# Nanobody substitutions against a bacterial mRNA interferase

A glutamate in a loop was the only acidic residue in an otherwise basic and neutral site on the target, a bacterial mRNA interferase. A nanobody directed at this site was altered in steps, each compared with the best design so far, called the working design. All structures and binding effects were computed rather than measured.

Target sequence: MINFPLRSEIWIVNWNPSRGSEQAGKRPALIIQNNIGNEKAATTIVAAISTPVKNYPMNVILEPPEGGLHERSMVKTSQILTISKERLEKRLGIISSEKMAEVNAAIKLSLDLT

Starting nanobody: QVQLQESGGGLVQAGGSLRLSCAASEHTPDILAVGWFRQAPGKEREFVAAIHRYDGDTYYADSVKGRFTISRDNAKRTQYLQMSSLKPEDTAVYYCAATTDDSRYKRTEGVSYWGQGTQVTVSS

In silico complex, binder last:
Amino acid sequence: MINFPLRSEIWIVNWNPSRGSEQAGKRPALIIQNNIGNEKAATTIVAAISTPVKNYPMNVILEPPEGGLHERSMVKTSQILTISKERLEKRLGIISSEKMAEVNAAIKLSLDLT
Amino acid sequence: QVQLQESGGGLVQAGGSLRLSCAASEHTPDILAVGWFRQAPGKEREFVAAIHRYDGDTYYADSVKGRFTISRDNAKRTQYLQMSSLKPEDTAVYYCAATTDDSRYKRTEGVSYWGQGTQVTVSS
Repeated sequence: MINFPLRSEIWIVNWNPSRGSEQAGKRPALIIQNNIGNEKAATTIVAAISTPVKNYPMNVILEPPEGGLHERSMVKTSQILTISKERLEKRLGIISSEKMAEVNAAIKLSLDLT
Repeated sequence: QVQLQESGGGLVQAGGSLRLSCAASEHTPDILAVGWFRQAPGKEREFVAAIHRYDGDTYYADSVKGRFTISRDNAKRTQYLQMSSLKPEDTAVYYCAATTDDSRYKRTEGVSYWGQGTQVTVSS
């Protein structure tokens, strides 16, 4: 059994307690850190997942049951966060390599990378 | 504005079963949990059950654990409370509730949206 998160997995992240304009509550997020970092570091890097309210090119739509999600969702590659692995509560699933490729392209756009 | 509409209340004999439904009028991005509270005559509104939107974990008051089951149908924006082995002390108005703060889902003060309530009466 692997005891660290893997890139392309969706996890429930516990953002409580939160401060100011930080995210609050338990919400899904997509693991985007490479797996060397995921194994070795105390932290991981995620992209926030939310209900689709406005779609920018930096957002990737996920339709259920993709990644273990139960409803239509949006990966926000403009909202990239480093979090302690202790905030990870429950693995929902893993997204397809095709969807992860869309996410990779969206990350490059968000960060202005070639 | 979210509106919550309960249905399924009524009169039932002790030992019987009843299923409550609660439909939401629209999708709201900020809701993190949905559930039920109840209020018996002369008593405060008390927590009954909740289900978390994203992880699907369920929570129950000790007085109903093992007898009541909460579930959701996300396609219909509807949640259900299946009540079994009903007792006269379960008699109350049952309120559908939705909260935007999943650390306070057991408290009336943490509820953001309430339904109008549906009466459940359990006779001997």

Numbering is sequential along each chain, not by an antibody scheme. At the start, the binder's CDR1 met target G25, R27 and T51, while CDR3 reached N16, G25 and K26. CDR2 spanned target I12, the K26–P28 strand, T51, K90 and the glutamate, E71.

## 1. H52Q

The H52Q variant's predicted engagement with the target faded. Binder H52, in CDR2, had rested against target K26, whereas glutamine found no lasting partner. The flat ring probably suited the lysine's aliphatic stem better than a flexible amide did. The starting design was retained.

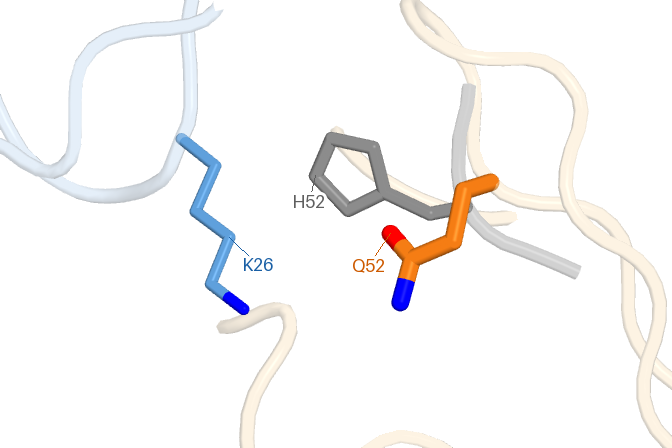
H52Q near target K26, with the old side chain gray, the new one orange and target residues blue, as in all close-ups. Only one of the repeated predictions is pictured each time, with dashes for its possible hydrogen bonds; the text goes by what most predictions agree on, which may be fewer bonds.

## 2. H52Y+T108P

H52Y+T108P appeared to leave predicted affinity far lower, and the complex could not be modelled reliably. Tyrosine may have been too large beside target K26, or proline may have distorted CDR3, although binder T108 had made no stable contact. Both were discarded.

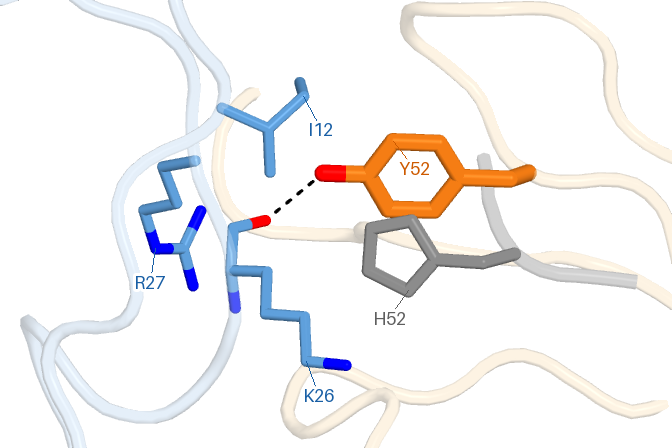
H52Y beside target I12, K26 and R27.

## 3. R53Q

Once R53Q was made, the binder was expected to grip far more loosely, with no dependable placement on the target. Binder R53, in CDR2, had formed a salt bridge with target E71 and a hydrogen bond to T51. Glutamine is shorter and neutral, so it could not replace the charge pair. Arginine stayed.

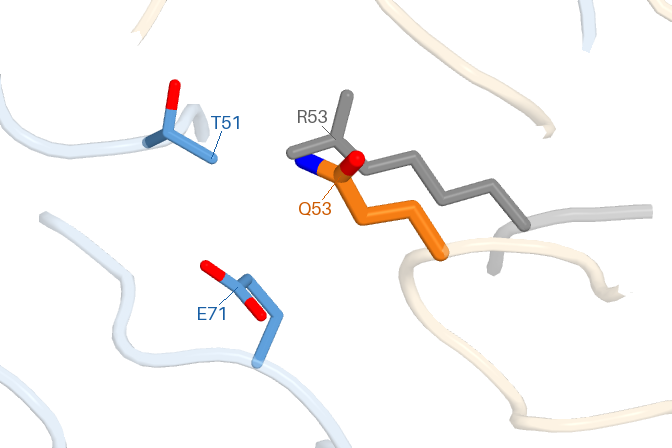
R53Q with target T51 and E71.

## 4. Y54M+D102L

Following Y54M+D102L, predicted binding was severely impaired and the binder's position was uncertain. Binder Y54 (CDR2) had lain against target R27 and P28, while D102 (CDR3) had hydrogen-bonded to N16 and the K26 backbone. Methionine lacks a ring and leucine's side chain cannot hydrogen-bond, so either could have been responsible. Neither was kept.

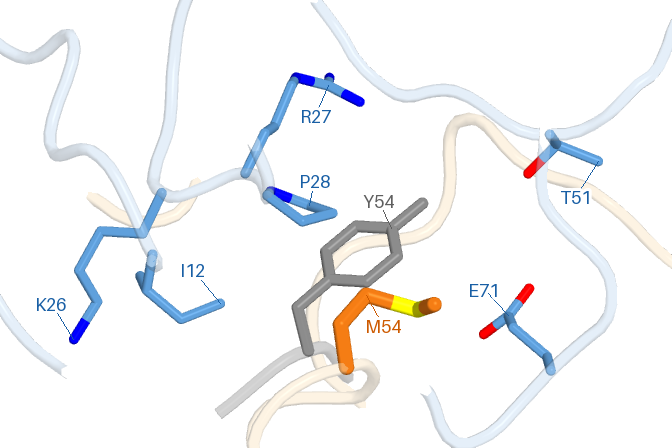
Y54M, laid onto the earlier design's pose, near target R27, P28, T51 and E71.

## 5. H27D+G56M

The H27D+G56M variant's predicted engagement intensified. In CDR2, methionine settled against target H70, where glycine had made no lasting contact. In CDR1, aspartate gave up the histidine's hydrogen bond and contact with target T51 and sat near the like-charged E71. Binder R53 also lost its hydrogen bond to T51.

The added nonpolar contact plausibly outweighed these costs, although neither substitution was tested alone. Both entered the working design.

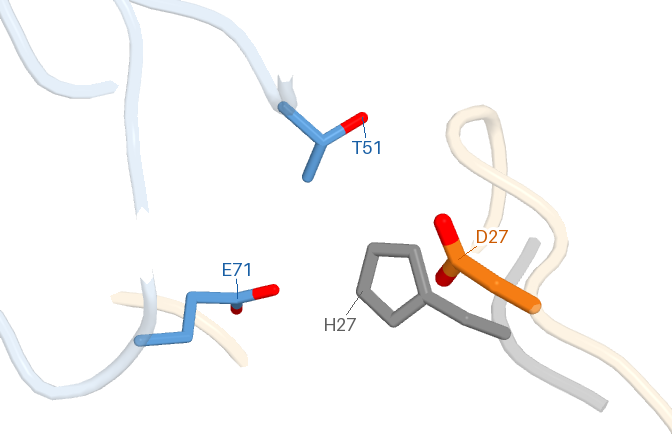
H27D with target T51 and E71.

## 6. L32Y

L32Y seemed to leave predicted affinity much lower, with no trustworthy model of the complex. Binder L32, in CDR1, had started out against target G25 and R27. A bulky tyrosine may not have fitted so close to that stretch of the target. Leucine was retained.

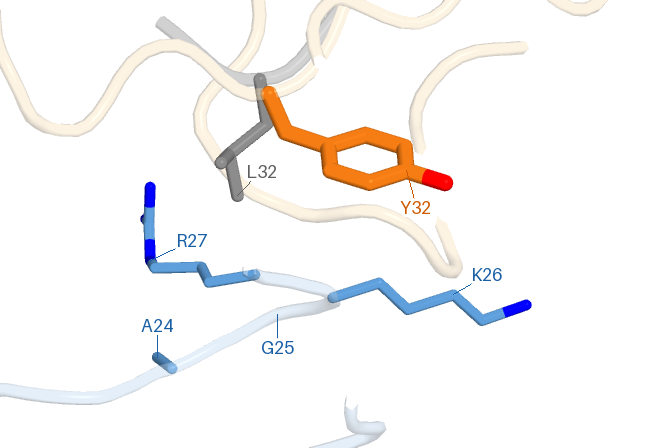
L32Y beside target A24, G25, K26 and R27.

## 7. P29V

With P29V, the binder was expected to grip about as tightly as the working design. The CDR1 proline had only grazed target R27 and T51. Valine formed a backbone hydrogen bond to R27, but binder D102 stopped resting against K26. The gain and loss may have cancelled, and proline stayed.

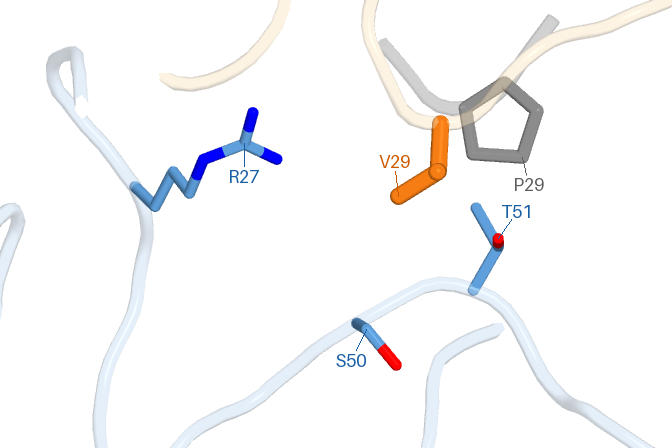
P29V near target R27, S50 and T51.

## 8. D102A

Following D102A, modelled binding was strongly impaired and no reliable arrangement emerged. The CDR3 aspartate had hydrogen-bonded to target N16 and the K26 backbone while lying against G25 and K26. Alanine removed the carboxylate, and this single substitution suggested that the group helped anchor CDR3. It was rejected.

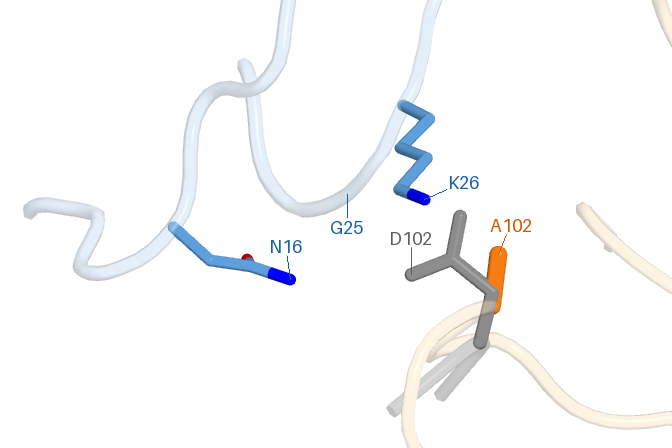
D102A with target N16, G25 and K26.

## 9. R107T

The R107T variant's engagement was predicted to strengthen. Neither residue at this CDR3 position made a stable target contact, so contacts did not explain the gain. Removing a positive charge may have eased the approach to a basic site. T107 joined the working design.

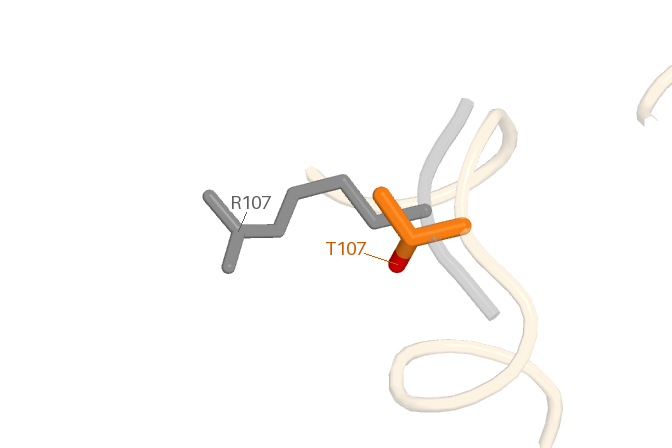
R107T, with no target residue close enough to be drawn.

## 10. H52Q

H52Q, now made in the updated working design, appeared to leave predicted affinity lower. As in step 1, glutamine lost the histidine's contact with target K26 and gained no replacement. The same result in two backgrounds supported a role for the ring, and H52 stayed.

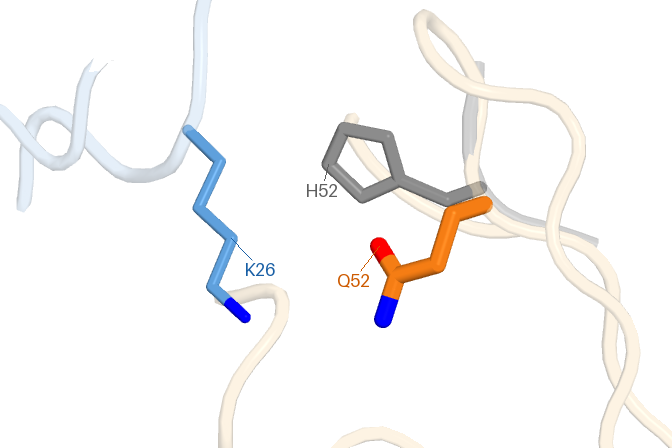
H52Q beside target K26.

## 11. L32D+Y54H

Once L32D+Y54H was made, the modelled grip was far looser. Binder D32 replaced leucine's nonpolar contact with a salt bridge to target R27, and H54 still lay against R27 and P28. Binder D30 also gained a backbone hydrogen bond to R27.

However, binder D55 lost its backbone hydrogen bond to target K90, and D102 lost its bond to the K26 backbone. The new polar contacts apparently did not compensate, though the cost could not be assigned to either substitution. Both were dropped.

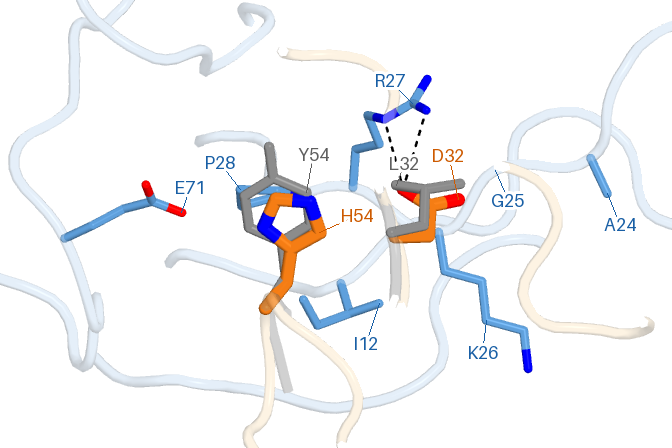
L32D+Y54H among target G25, K26, R27, P28 and E71.

## 12. Y59N+D102S

Following Y59N+D102S, the complex showed greatly impaired predicted binding. Asparagine lost the faint contact between binder Y59 (CDR2) and target K26. Serine kept the hydrogen bond to the K26 backbone but lost the one to N16. A short, neutral hydroxyl may have been a poor stand-in for the carboxylate, although Y59N could have contributed. Neither was carried forward.

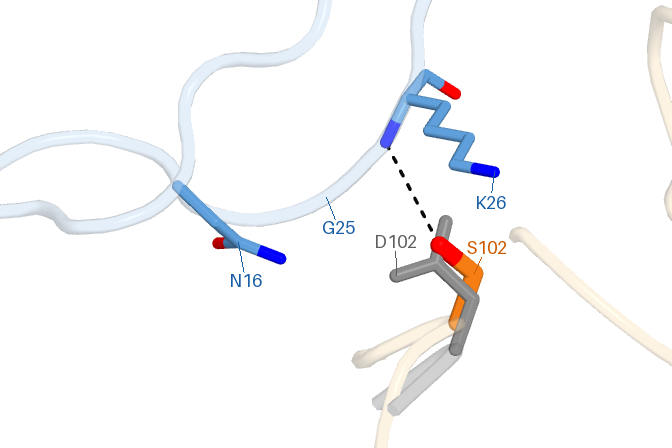
D102S with target N16, G25 and K26.

## 13. T107S

The T107S variant's predicted engagement remained steady. Serine, like threonine, had no lasting target partner at this CDR3 position. Both are small and neutral, which fitted the idea that step 9 had benefited from removing arginine. T107 was retained.

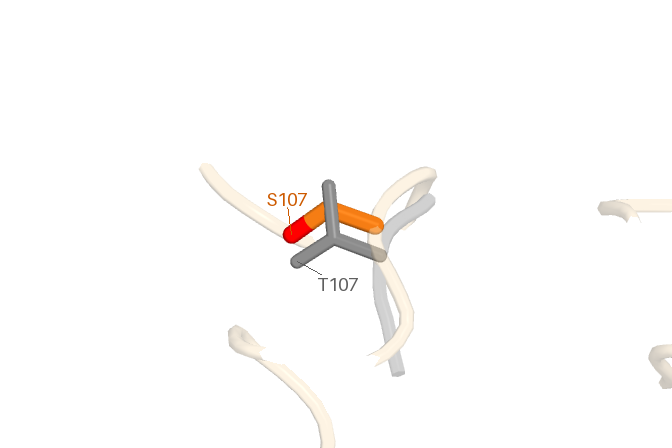
T107S, with no target residue near enough to be shown.

## 14. Y54F+M56G

Y54F+M56G seemed to leave predicted affinity lower. Phenylalanine preserved the tyrosine's contacts with target R27 and P28, whereas glycine only brushed H70, where methionine had rested. Losing methionine was the likelier cause, but the missing tyrosine hydroxyl could not be excluded. The working design was unchanged.

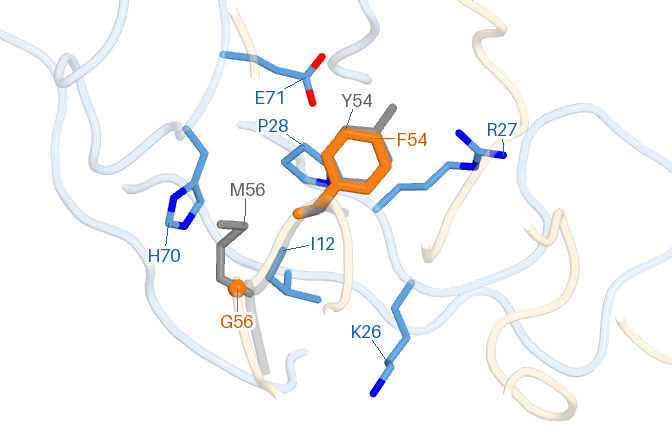
Y54F+M56G near target R27, P28, H70 and E71.

## 15. Y54N+Y59L

With Y54N+Y59L, the binder was expected to hold far more loosely and could not be placed with confidence. Small, polar asparagine probably covered target R27 and P28 poorly compared with a ring. Binder Y59 had made only marginal contact with K26, but its replacement may also have mattered. Both tyrosines stayed.

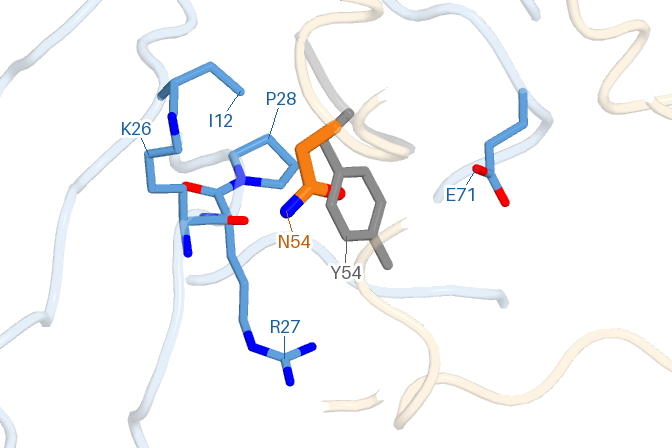
Y54N, laid onto the earlier design's pose, near target K26, R27, P28 and E71.

## 16. R53M

Following R53M, predicted binding was severely impaired and the model of the complex was unreliable. Methionine offered a long side chain but no charge to pair with target E71. Together with R53Q, this suggested that the salt bridge mattered more than length or polarity alone. R53 was retained.

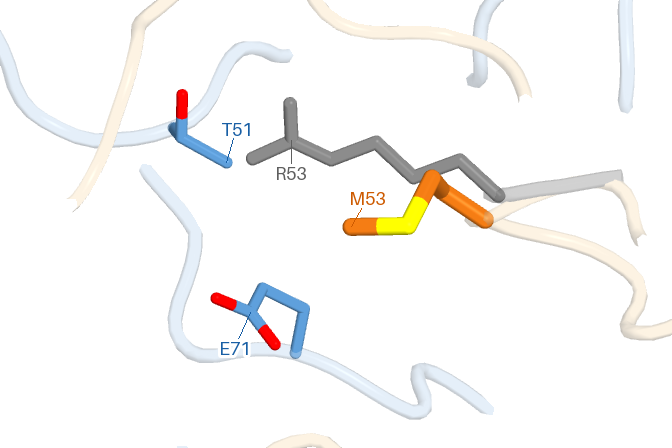
R53M with target T51 and E71.

## 17. Y54W

The Y54W variant's predicted engagement intensified. Tyrosine had lain against target R27 and P28. Tryptophan left R27, kept P28 and extended to S50, T51, L69 and E71, while binder framework residue N74 came to rest against target H70. The broader indole ring probably covered more of the surface between strand and loop. W54 entered the working design.

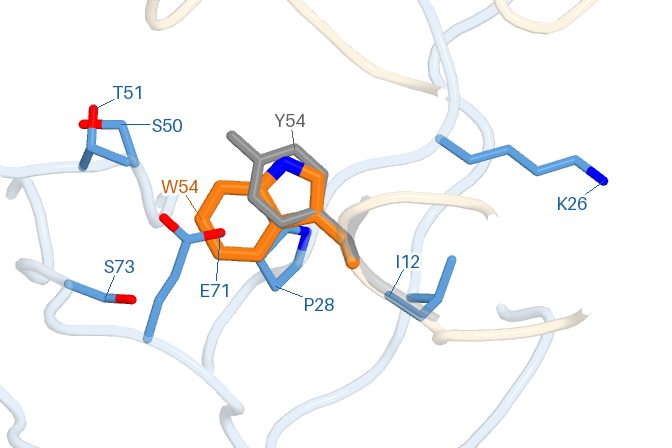
Y54W among target P28, S50, T51, E71 and S73.

## The final design and what the target wanted

The best design overall carried H27D+Y54W+G56M+R107T. It was predicted to bind far better than the start, with a confidently modelled interface.

Final nanobody: QVQLQESGGGLVQAGGSLRLSCAASEDTPDILAVGWFRQAPGKEREFVAAIHRWDMDTYYADSVKGRFTISRDNAKRTQYLQMSSLKPEDTAVYYCAATTDDSRYKTTEGVSYWGQGTQVTVSS

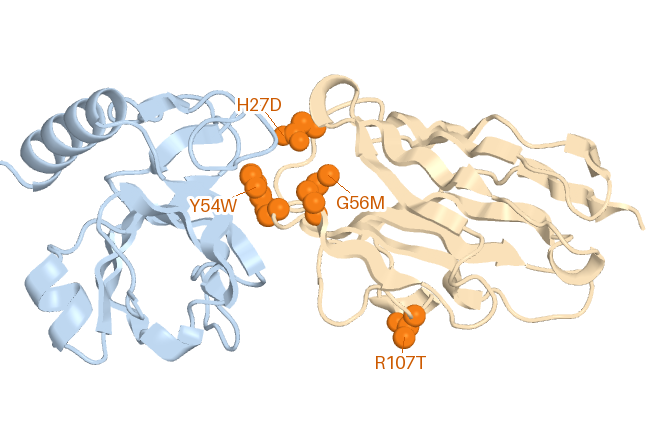
The final complex, with the target pale blue, the binder pale orange and side chains that differ from the start as orange spheres.

The predictions favored an interface centered on CDR2: histidine at binder position 52 against target K26, positive arginine at 53 paired with E71, and a large aromatic at 54 over P28 and its neighbors. Methionine at 56, against target H70, was probably helpful. Binder D55 contacted target I12 and K90, D57 formed a salt bridge with K90, and N74 hydrogen-bonded to the H70 backbone, but none was varied.

Outside CDR2, the predictions favored leucine at 32 against target R27, aspartate at 102 bonded to the K26 backbone, and a small neutral residue at 107. Binder D27 hydrogen-bonded to target T51 in the final model but remained near E71, and its own value was unresolved.

The clearest changes to avoid were neutralizing R53, stripping the carboxylate from D102, placing a bulky ring at 32 and exchanging H52 for glutamine. Smaller or nonaromatic residues at 54 also fared poorly in the predictions, though always alongside another substitution.